Student: The target's very first residue, a methionine, forms part of the site. It belongs to a xylose isomerase-like TIM barrel domain-containing protein from Mucorineae, possibly shown here as just one domain.

Target sequence: MPAAIVDNLICSISKYLPNYQKSVKNLIHEGYEIVGYARKSPGDEDENDRIRLLQDMINNLSERSFAQRIYVSPSSCASTPFFERDLKRNDNIMGKLENIRGNSQDMLEYLSSVDHDICLTSIDFAGLTSRTNDIIQLVEDNPSIKKIAIDTFAISNEVFLFDADSLKMDDKLLENFNCRKQLF

Starting minibinder: SEAAQRRLLAKHIATQLRKLARALAREEMRENGPQDPERVYQDQLRYVSRRNKKLHPDPEVARLVAQELGL

Backbone model:
């Protein structure tokens, strides 16, 4: 690999997180609230490991994206529609998490009640949903959501910032949520 | 705080420089034949860390990155 290409990659790596964080700070200055959402699929890991992994996601949303309110689905599939998540409460796991406001049902209630602009952020595309229709329904049902930010830190070290209106109108942007891209 | 943000940034850069060094090591061994993978990786890691130190605009972040990499 040519040295000039290596230097360009190093510069891109160095600027990526600060540029993203500058964009988020600009949104906050414009009156946006940054709302974080973390999801963990059902699985066999013990409860303490699940809590630790969820807490790492919560901390990343707070530190990297400046999320001011964070909601958590402690055991929901990416393919489950948002309105069906967390219908069975898990007060034990939720009570052991720090810096959260509630589950996905609490998030949907909050989003429907606000009259200011929201940037909704998650870790990975599947961390929000694996279904394009769920994104369309979410943004149509919650017009306060003006931006969606996807932090793929663990997979590709990219952050994607979308206009909610563009997602409703552009099938190419929506395909990011339909693809099962997993880091192996 | 600024110090906490510098540490967060340094951890991010260190993680990505490790990935870059692994990719460069795979390319080196693909092009120039089998070698000790860990030695080739460490050579590439020192290389990208030196380039980052020269290129990064904040010397304290570059120092923290090298520290994160164990260099």
């Amino acid at each position: 690999m040519p040295a000039a290409i290596v230097d360009n990659l190093i510069c891109s790596i160095s600027k990526y997180l600060p540029n993203y964080q500058k964009s988020v700070k600009n949104l906050i200055h414009e009156g946006y609230e940054i709302v974080g959402y973390a999801r963990k699929s059902p699985g066999d890991e013990d409860e303490n490991d699940r809590i630790r992994l969820l807490q790492d996601m919560i901390n990343n949303l707070s530190e990297r994206s400046f999320a001011q309110r964070i909601y958590v689905s402690p055991s929901s599939c990416a393919s489950t529609p948002f309105f069906e998540r967390d219908l069975k409460r898990n007060d034990n796991i939720m009570g052991k998490l720090e810096n959260i406001r509630g589950n996905s049902q609490d998030m949907l209630e909050y989003l429907s009640s606000v009259d200011h602009d929201i940037c909704l952020t998650s870790i990975d595309f599947a961390g929000l949903t694996s279904r394009t229709n769920d994104i369309i329904q979410l943004v149509e049902d919650n017009p306060s959501i003006k931006k969606i930010a996807i932090d793929t830190f663990a997979i590709s070290n990219e952050v994607f910032l979308f206009d909610a209106d563009s997602l409703k109108m552009d099938d190419k942007l929506l395909e990011n949520f339909n693809c099962r891209k997993q880091l192996f | 705080s600024e110090a906490a943000q510098r540490r967060l940034l340094a951890k991010h850069i260190a993680t990505q420089l490790r990935k870059l060094a692994r990719a460069l090591a795979r390319e080196e061994m693909r092009e120039n034949g089998p070698q000790d993978p860990e030695r080739v990786y460490q050579d590439q890691l020192r290389y990208v860390s030196r380039r980052n130190k020269k290129l990064h605009p904040d010397p304290e972040v570059a120092r923290l990155v090298a520290q994160e990499l164990g260099l």

How do they fit together?

Tutor: Every structure and binding outcome here is predicted, and none is measured. The binder's first helix runs past target M1, V6, L9, I13, L17 and F153, while its second sits against target D7, I10 and C11. Mutations are always in the binder, and each step is compared with the working design, the best one so far.

Student: We begin with Q5T/H12L. Q5 only grazes target Q21, E63 and F66, while H12 rests on target L17 and F153. What happens?

Tutor: The pair ranks lower and is dropped. T5 finds no lasting contact, and L12 keeps target L17 but trades F153 for R64. Losing contact between two rings may be the cost, though either mutation could be responsible.

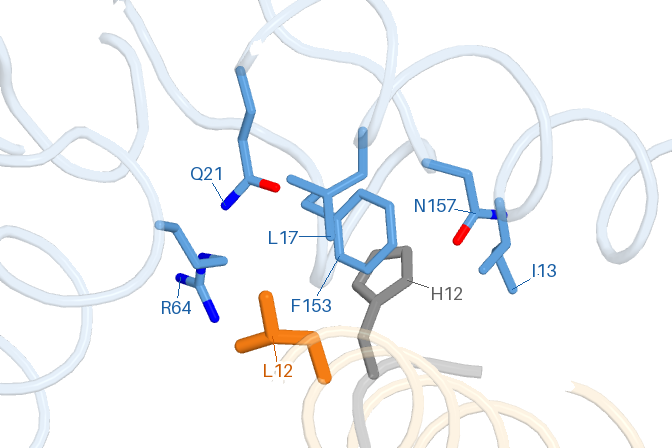
H12L is shown near target L17, R64 and F153, with the old side chain gray, the new one orange and target residues blue. The close-ups each come from a single predicted structure, whose polar contacts are dashed; the description keeps to bonds found in a majority of the models.

Student: What about K19Y/R51Y? K19 brushes target F153, A154 and I155. R51, on the second helix, forms a salt bridge with target D7 and lies against I10.

Tutor: The predicted effect is strongly negative, and no reliable bound arrangement emerges. Tyrosine cannot replace arginine's charge pairing with an aspartate, which is a plausible cause, but position 19 changes too.

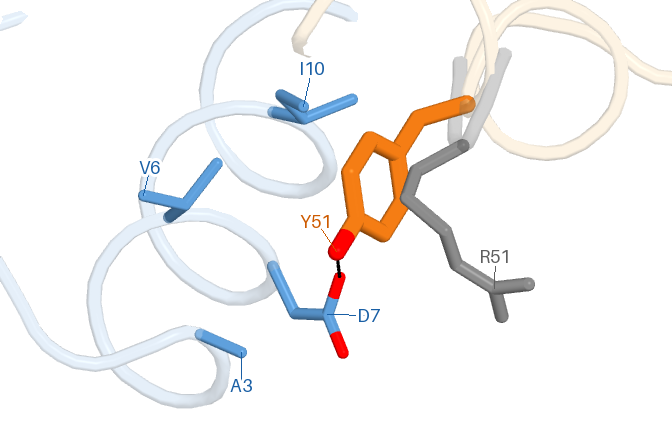
R51Y is shown with target V6, D7 and I10.

Student: In H12L/Q16T, the histidine against target L17 and F153 changes along with a glutamine touching target I13 and N157. How does that fare?

Tutor: It is expected to be a weaker binder. L12 again exchanges target F153 for R64, while T16 keeps its neighbors and adds a hydrogen bond to target N157. Elsewhere, binder I13, L20 and V48 lose contact with target S14, L9 and I10, respectively. One new hydrogen bond apparently cannot make up for looser packing.

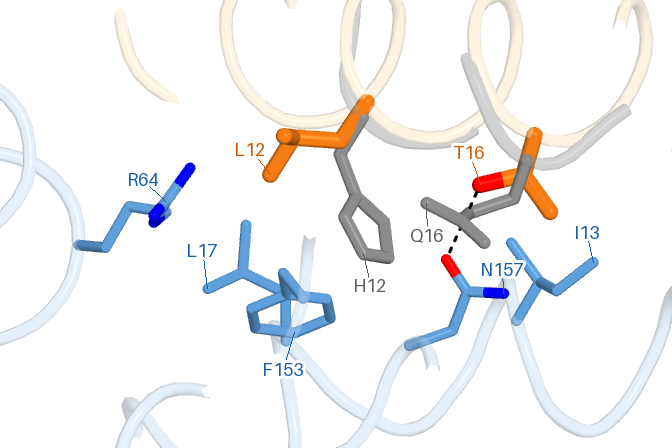
H12L/Q16T is shown with target I13, L17, R64, F153 and N157.

Student: L24Q changes a leucine that sits against target M1 and V6. What is the result?

Tutor: It is predicted to bind worse. Q24 hardly reaches either residue, and binder L20, Y47 and V48 also lose their hydrophobic contacts. This mutation stands alone, so it suggests that this greasy patch suits a nonpolar side chain better than an amide.

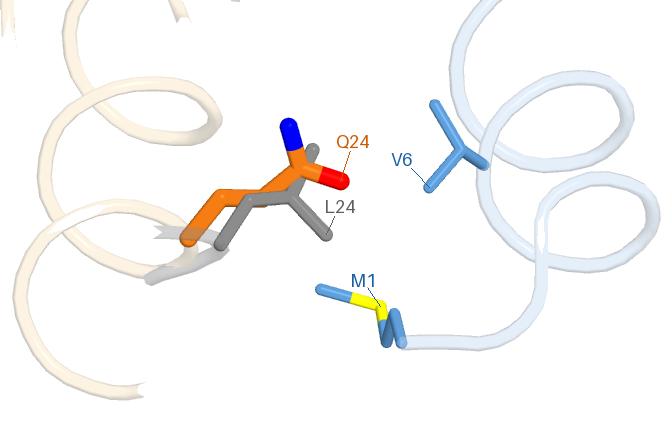
L24Q is shown beside target M1 and V6.

Student: And L8K/V48D? L8 leans on target E63, and V48 on target I10.

Tutor: That ranks far lower, with no dependable placement of the binder. Lysine beside a glutamate looks reasonable, but aspartate puts a charge against an isoleucine, where shedding water would be costly. I suspect V48D, although the pair does not separate the two.

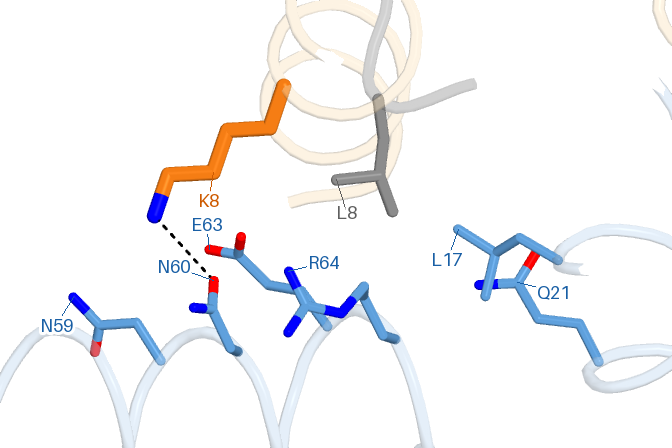
L8K is shown with target L17, E63 and R64.

Student: Take Q16N/N52L. Q16 touches target I13 and N157, while N52 touches target I10 and hydrogen-bonds to S14. Which way does it go?

Tutor: The predicted effect is positive, and this becomes the working design. N16 keeps both neighbors and gains a hydrogen bond to target N157. L52 gives up the bond to target S14 but stays on I10, which probably suits leucine's hydrocarbon surface. T16 also bonded to N157 in a design that ranked lower, so that bond alone is no guarantee.

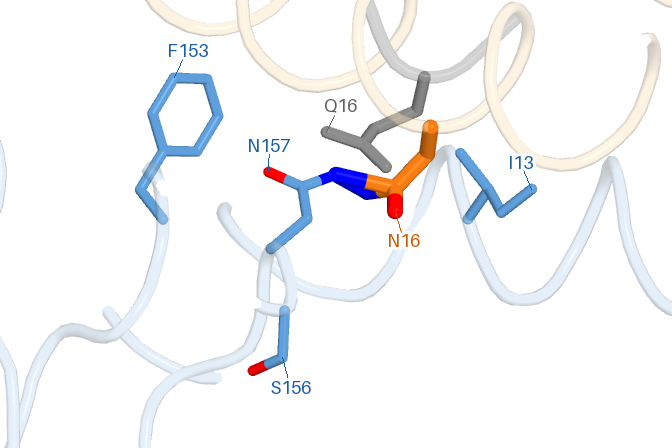
Q16N is shown with target I13, F153 and N157.

Student: How about K11L/L20K? K11 has no consistent target partner, and L20 lies against target L9.

Tutor: It is expected to be a much weaker binder, and the complex cannot be modelled with confidence. The likeliest problem is K20, which would bring a charge into the nonpolar surface around target L9. A contribution from K11L remains possible.

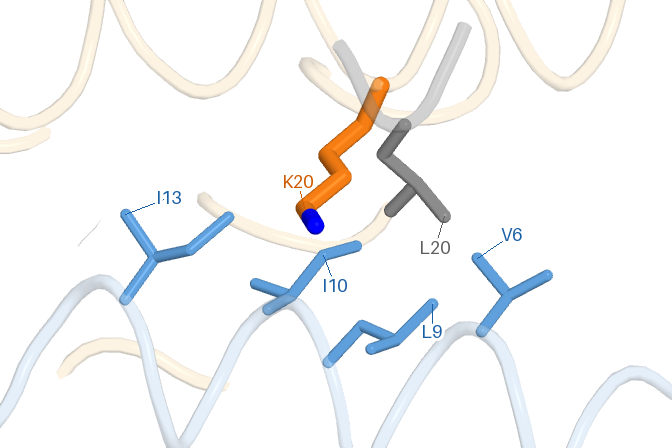
L20K is shown with target V6, L9, I10 and I13.

Student: H12M/R51H alters the histidine on target L17 and F153, plus the arginine that pairs with target D7 and touches I10. What follows?

Tutor: It ranks lower. M12 keeps both contacts, whereas H51 makes only a hydrogen bond to target D7 and leaves I10. Histidine is shorter and mostly uncharged, so the loss of arginine's reach and charge is a reasonable explanation, though not an isolated one.

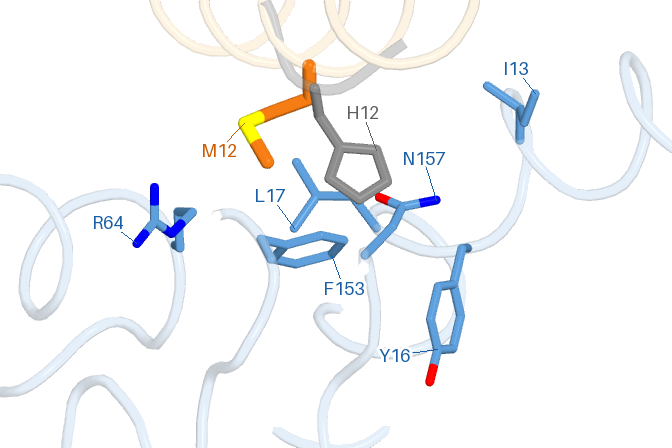
H12M is shown with target L17, R64 and F153.

Student: T15I changes a threonine that rests on target F153 in the working design. Does it matter?

Tutor: The ranking is essentially unchanged, so T15 stays. I15 touches the same ring, and making this side chain more hydrophobic seems to add little.

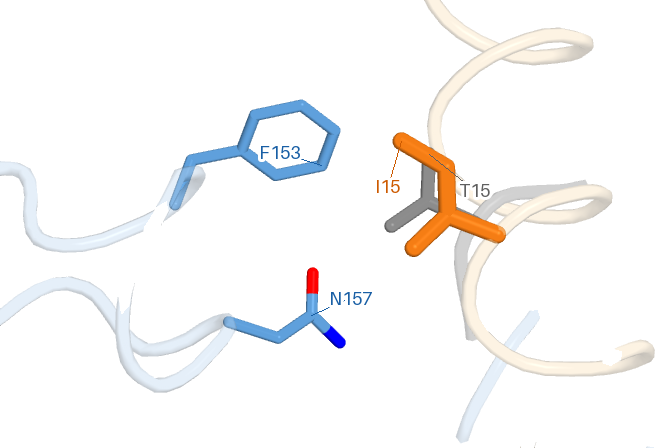
T15I is shown beside target F153 and N157.

Student: What does H12F/L24F do? H12 contacts target L17 and F153, and L24 contacts target M1 and V6.

Tutor: The predicted effect is about neutral, and the pair is not kept. F12 adds target Y16 and N157 to its neighbors, with a backbone hydrogen bond to N157. F24 retains the leucine's partners, but binder E27 loses its hold on target M1. The rings seem to fit, with gains and losses perhaps cancelling.

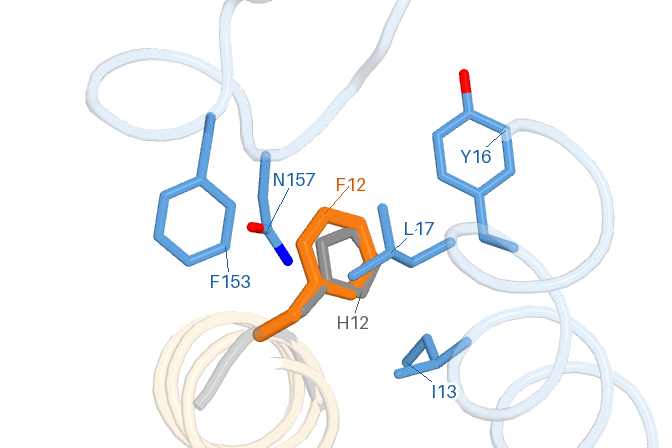
H12F is shown with target Y16, L17, F153 and N157.

Student: L8V shortens a leucine that now touches target L17, E63 and R64. What is the prediction?

Tutor: It is predicted to bind better and joins the working design. V8 touches only target E63, so added contact cannot explain the gain. A smaller side chain may let the helix settle more comfortably, but that is conjecture.

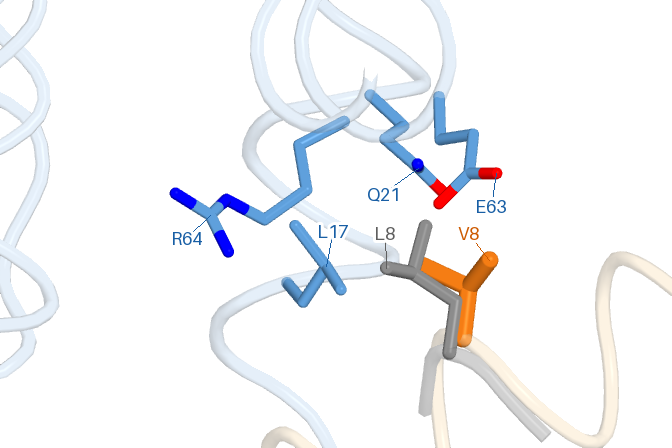
L8V is shown with target L17, E63 and R64.

Student: Then V8T/L52M, where V8 sits on target E63 and L52 on target I10?

Tutor: This ranks lower, so valine and leucine remain. Both new residues keep the same partners, leaving the result unexplained by contacts. Threonine's polarity or methionine's flexibility could play a part.

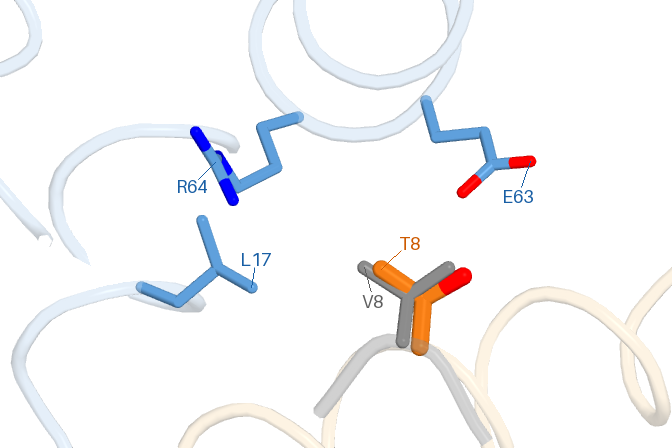
V8T is shown with target L17, E63 and R64.

Student: In L9N/A23R, binder L9 starts against target P18, and A23 has no regular contact. How does it turn out?

Tutor: It is expected to be a much stronger binder, and both mutations carry forward. N9 lies against target L17 and hydrogen-bonds to Q21. R23 reaches target M1 and hydrogen-bonds to the backbone of L183. Binder Q5 also gains target F66, while binder K11 forms a salt bridge and H12 a hydrogen bond with target E63. Binder Y47 loses target V6. New polar links at both ends of the first helix probably anchor it, though neither mutation can take sole credit.

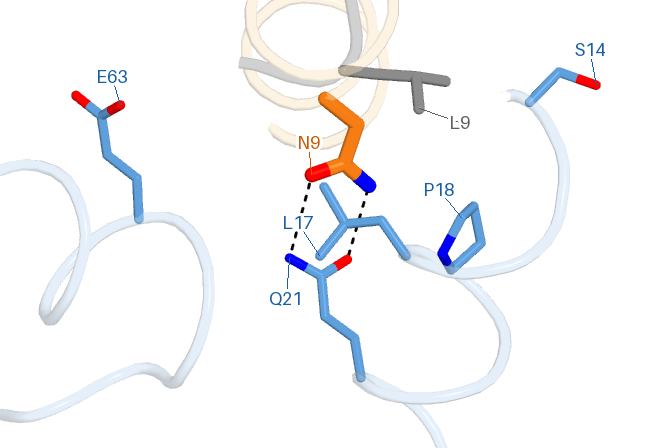
L9N is shown with target L17, P18 and Q21.

Student: What about L24R/L55A? L24 covers target M1 and V6, while L55 lies against target D7, I10 and C11.

Tutor: The predicted effect is strongly negative. R24 keeps only target V6, and A55 has no stable contact. Binder L20 shifts from target I13 toward M1, and binder H12 loses target F153. A charge on a hydrophobic patch and a side chain too short to reach probably both hurt.

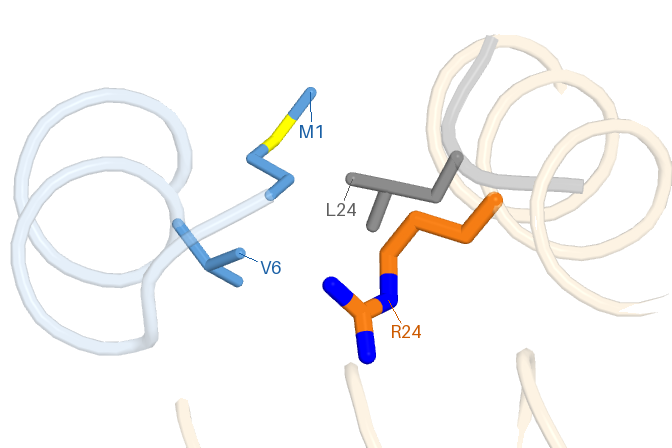
L24R is shown beside target M1 and V6.

Student: Consider K19R/R23L. K19 now hydrogen-bonds to the backbone of target A154 and touches F184. R23 touches target M1 and bonds to the backbone of L183. What changes?

Tutor: It is predicted to bind far worse. R19 bonds to the backbones of target F153 and A154 but leaves F184. L23 keeps target M1, yet its side chain cannot hydrogen-bond to L183. Farther away, the bonds from binder N9 to target Q21 and binder H12 to target E63 disappear, despite small packing gains. Releasing the target's tail may shift the whole helix.

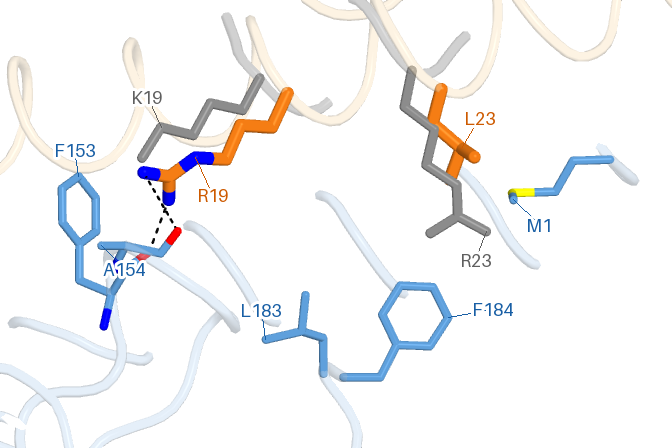
K19R/R23L is shown with target M1, F153, A154, L183 and F184.

Student: And Q5K/E27Q? Q5 rests on target F66, while E27 touches target M1 and hydrogen-bonds to its backbone.

Tutor: That ranks far lower and is discarded. Q27 preserves those contacts, but K5 leaves target F66 and sits near target K25, another positive charge. Binder N9 slips from target L17 and Q21 toward P18, and binder K11 loses its salt bridge. Repulsion is a likely cause, although removing E27's charge may also matter.

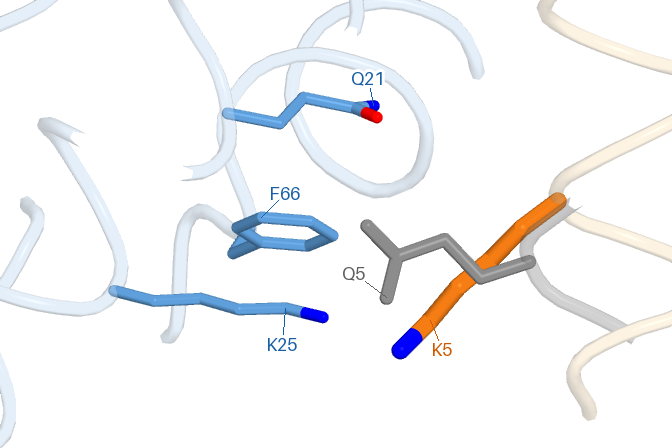
Q5K is shown with target Q21, K25 and F66.

Student: Which design comes out best overall?

Tutor: The one carrying L8V/L9N/Q16N/A23R/N52L. It ranks far higher than the start, and its interface is predicted with confidence.

Its sequence is: SEAAQRRVNAKHIATNLRKLARRLAREEMRENGPQDPERVYQDQLRYVSRRLKKLHPDPEVARLVAQELGL

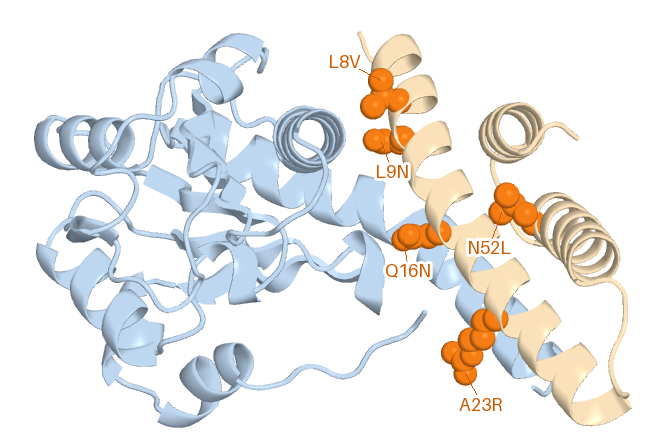
The whole final complex is shown with the target pale blue, the binder pale orange and side chains that differ from the start as orange spheres.

Student: So what does this target want from a binder?

Tutor: The predictions favor a hydrophobic center with polar anchors around it. Binder I13, L17, L20, L24, V48, L52 and L55 cover the nonpolar surface formed by target M1, V6, L9, I10, C11 and I13. Valine is preferred to leucine at binder position 8, and H12 lies against target L17 and F153.

The favored anchors are binder N9 to target Q21, N16 to target N157, K11 and H12 to target E63, and R51 to target D7. Binder K19, R23 and E27 bond to the target backbone at A154, L183 and M1, respectively.

The predictions disfavor glutamine at binder position 24. With less certainty, because these mutations come in pairs, they also argue against charges at 20, 24 or 48, alanine at 55, replacing either R23 or R51, and a positive charge near target K25.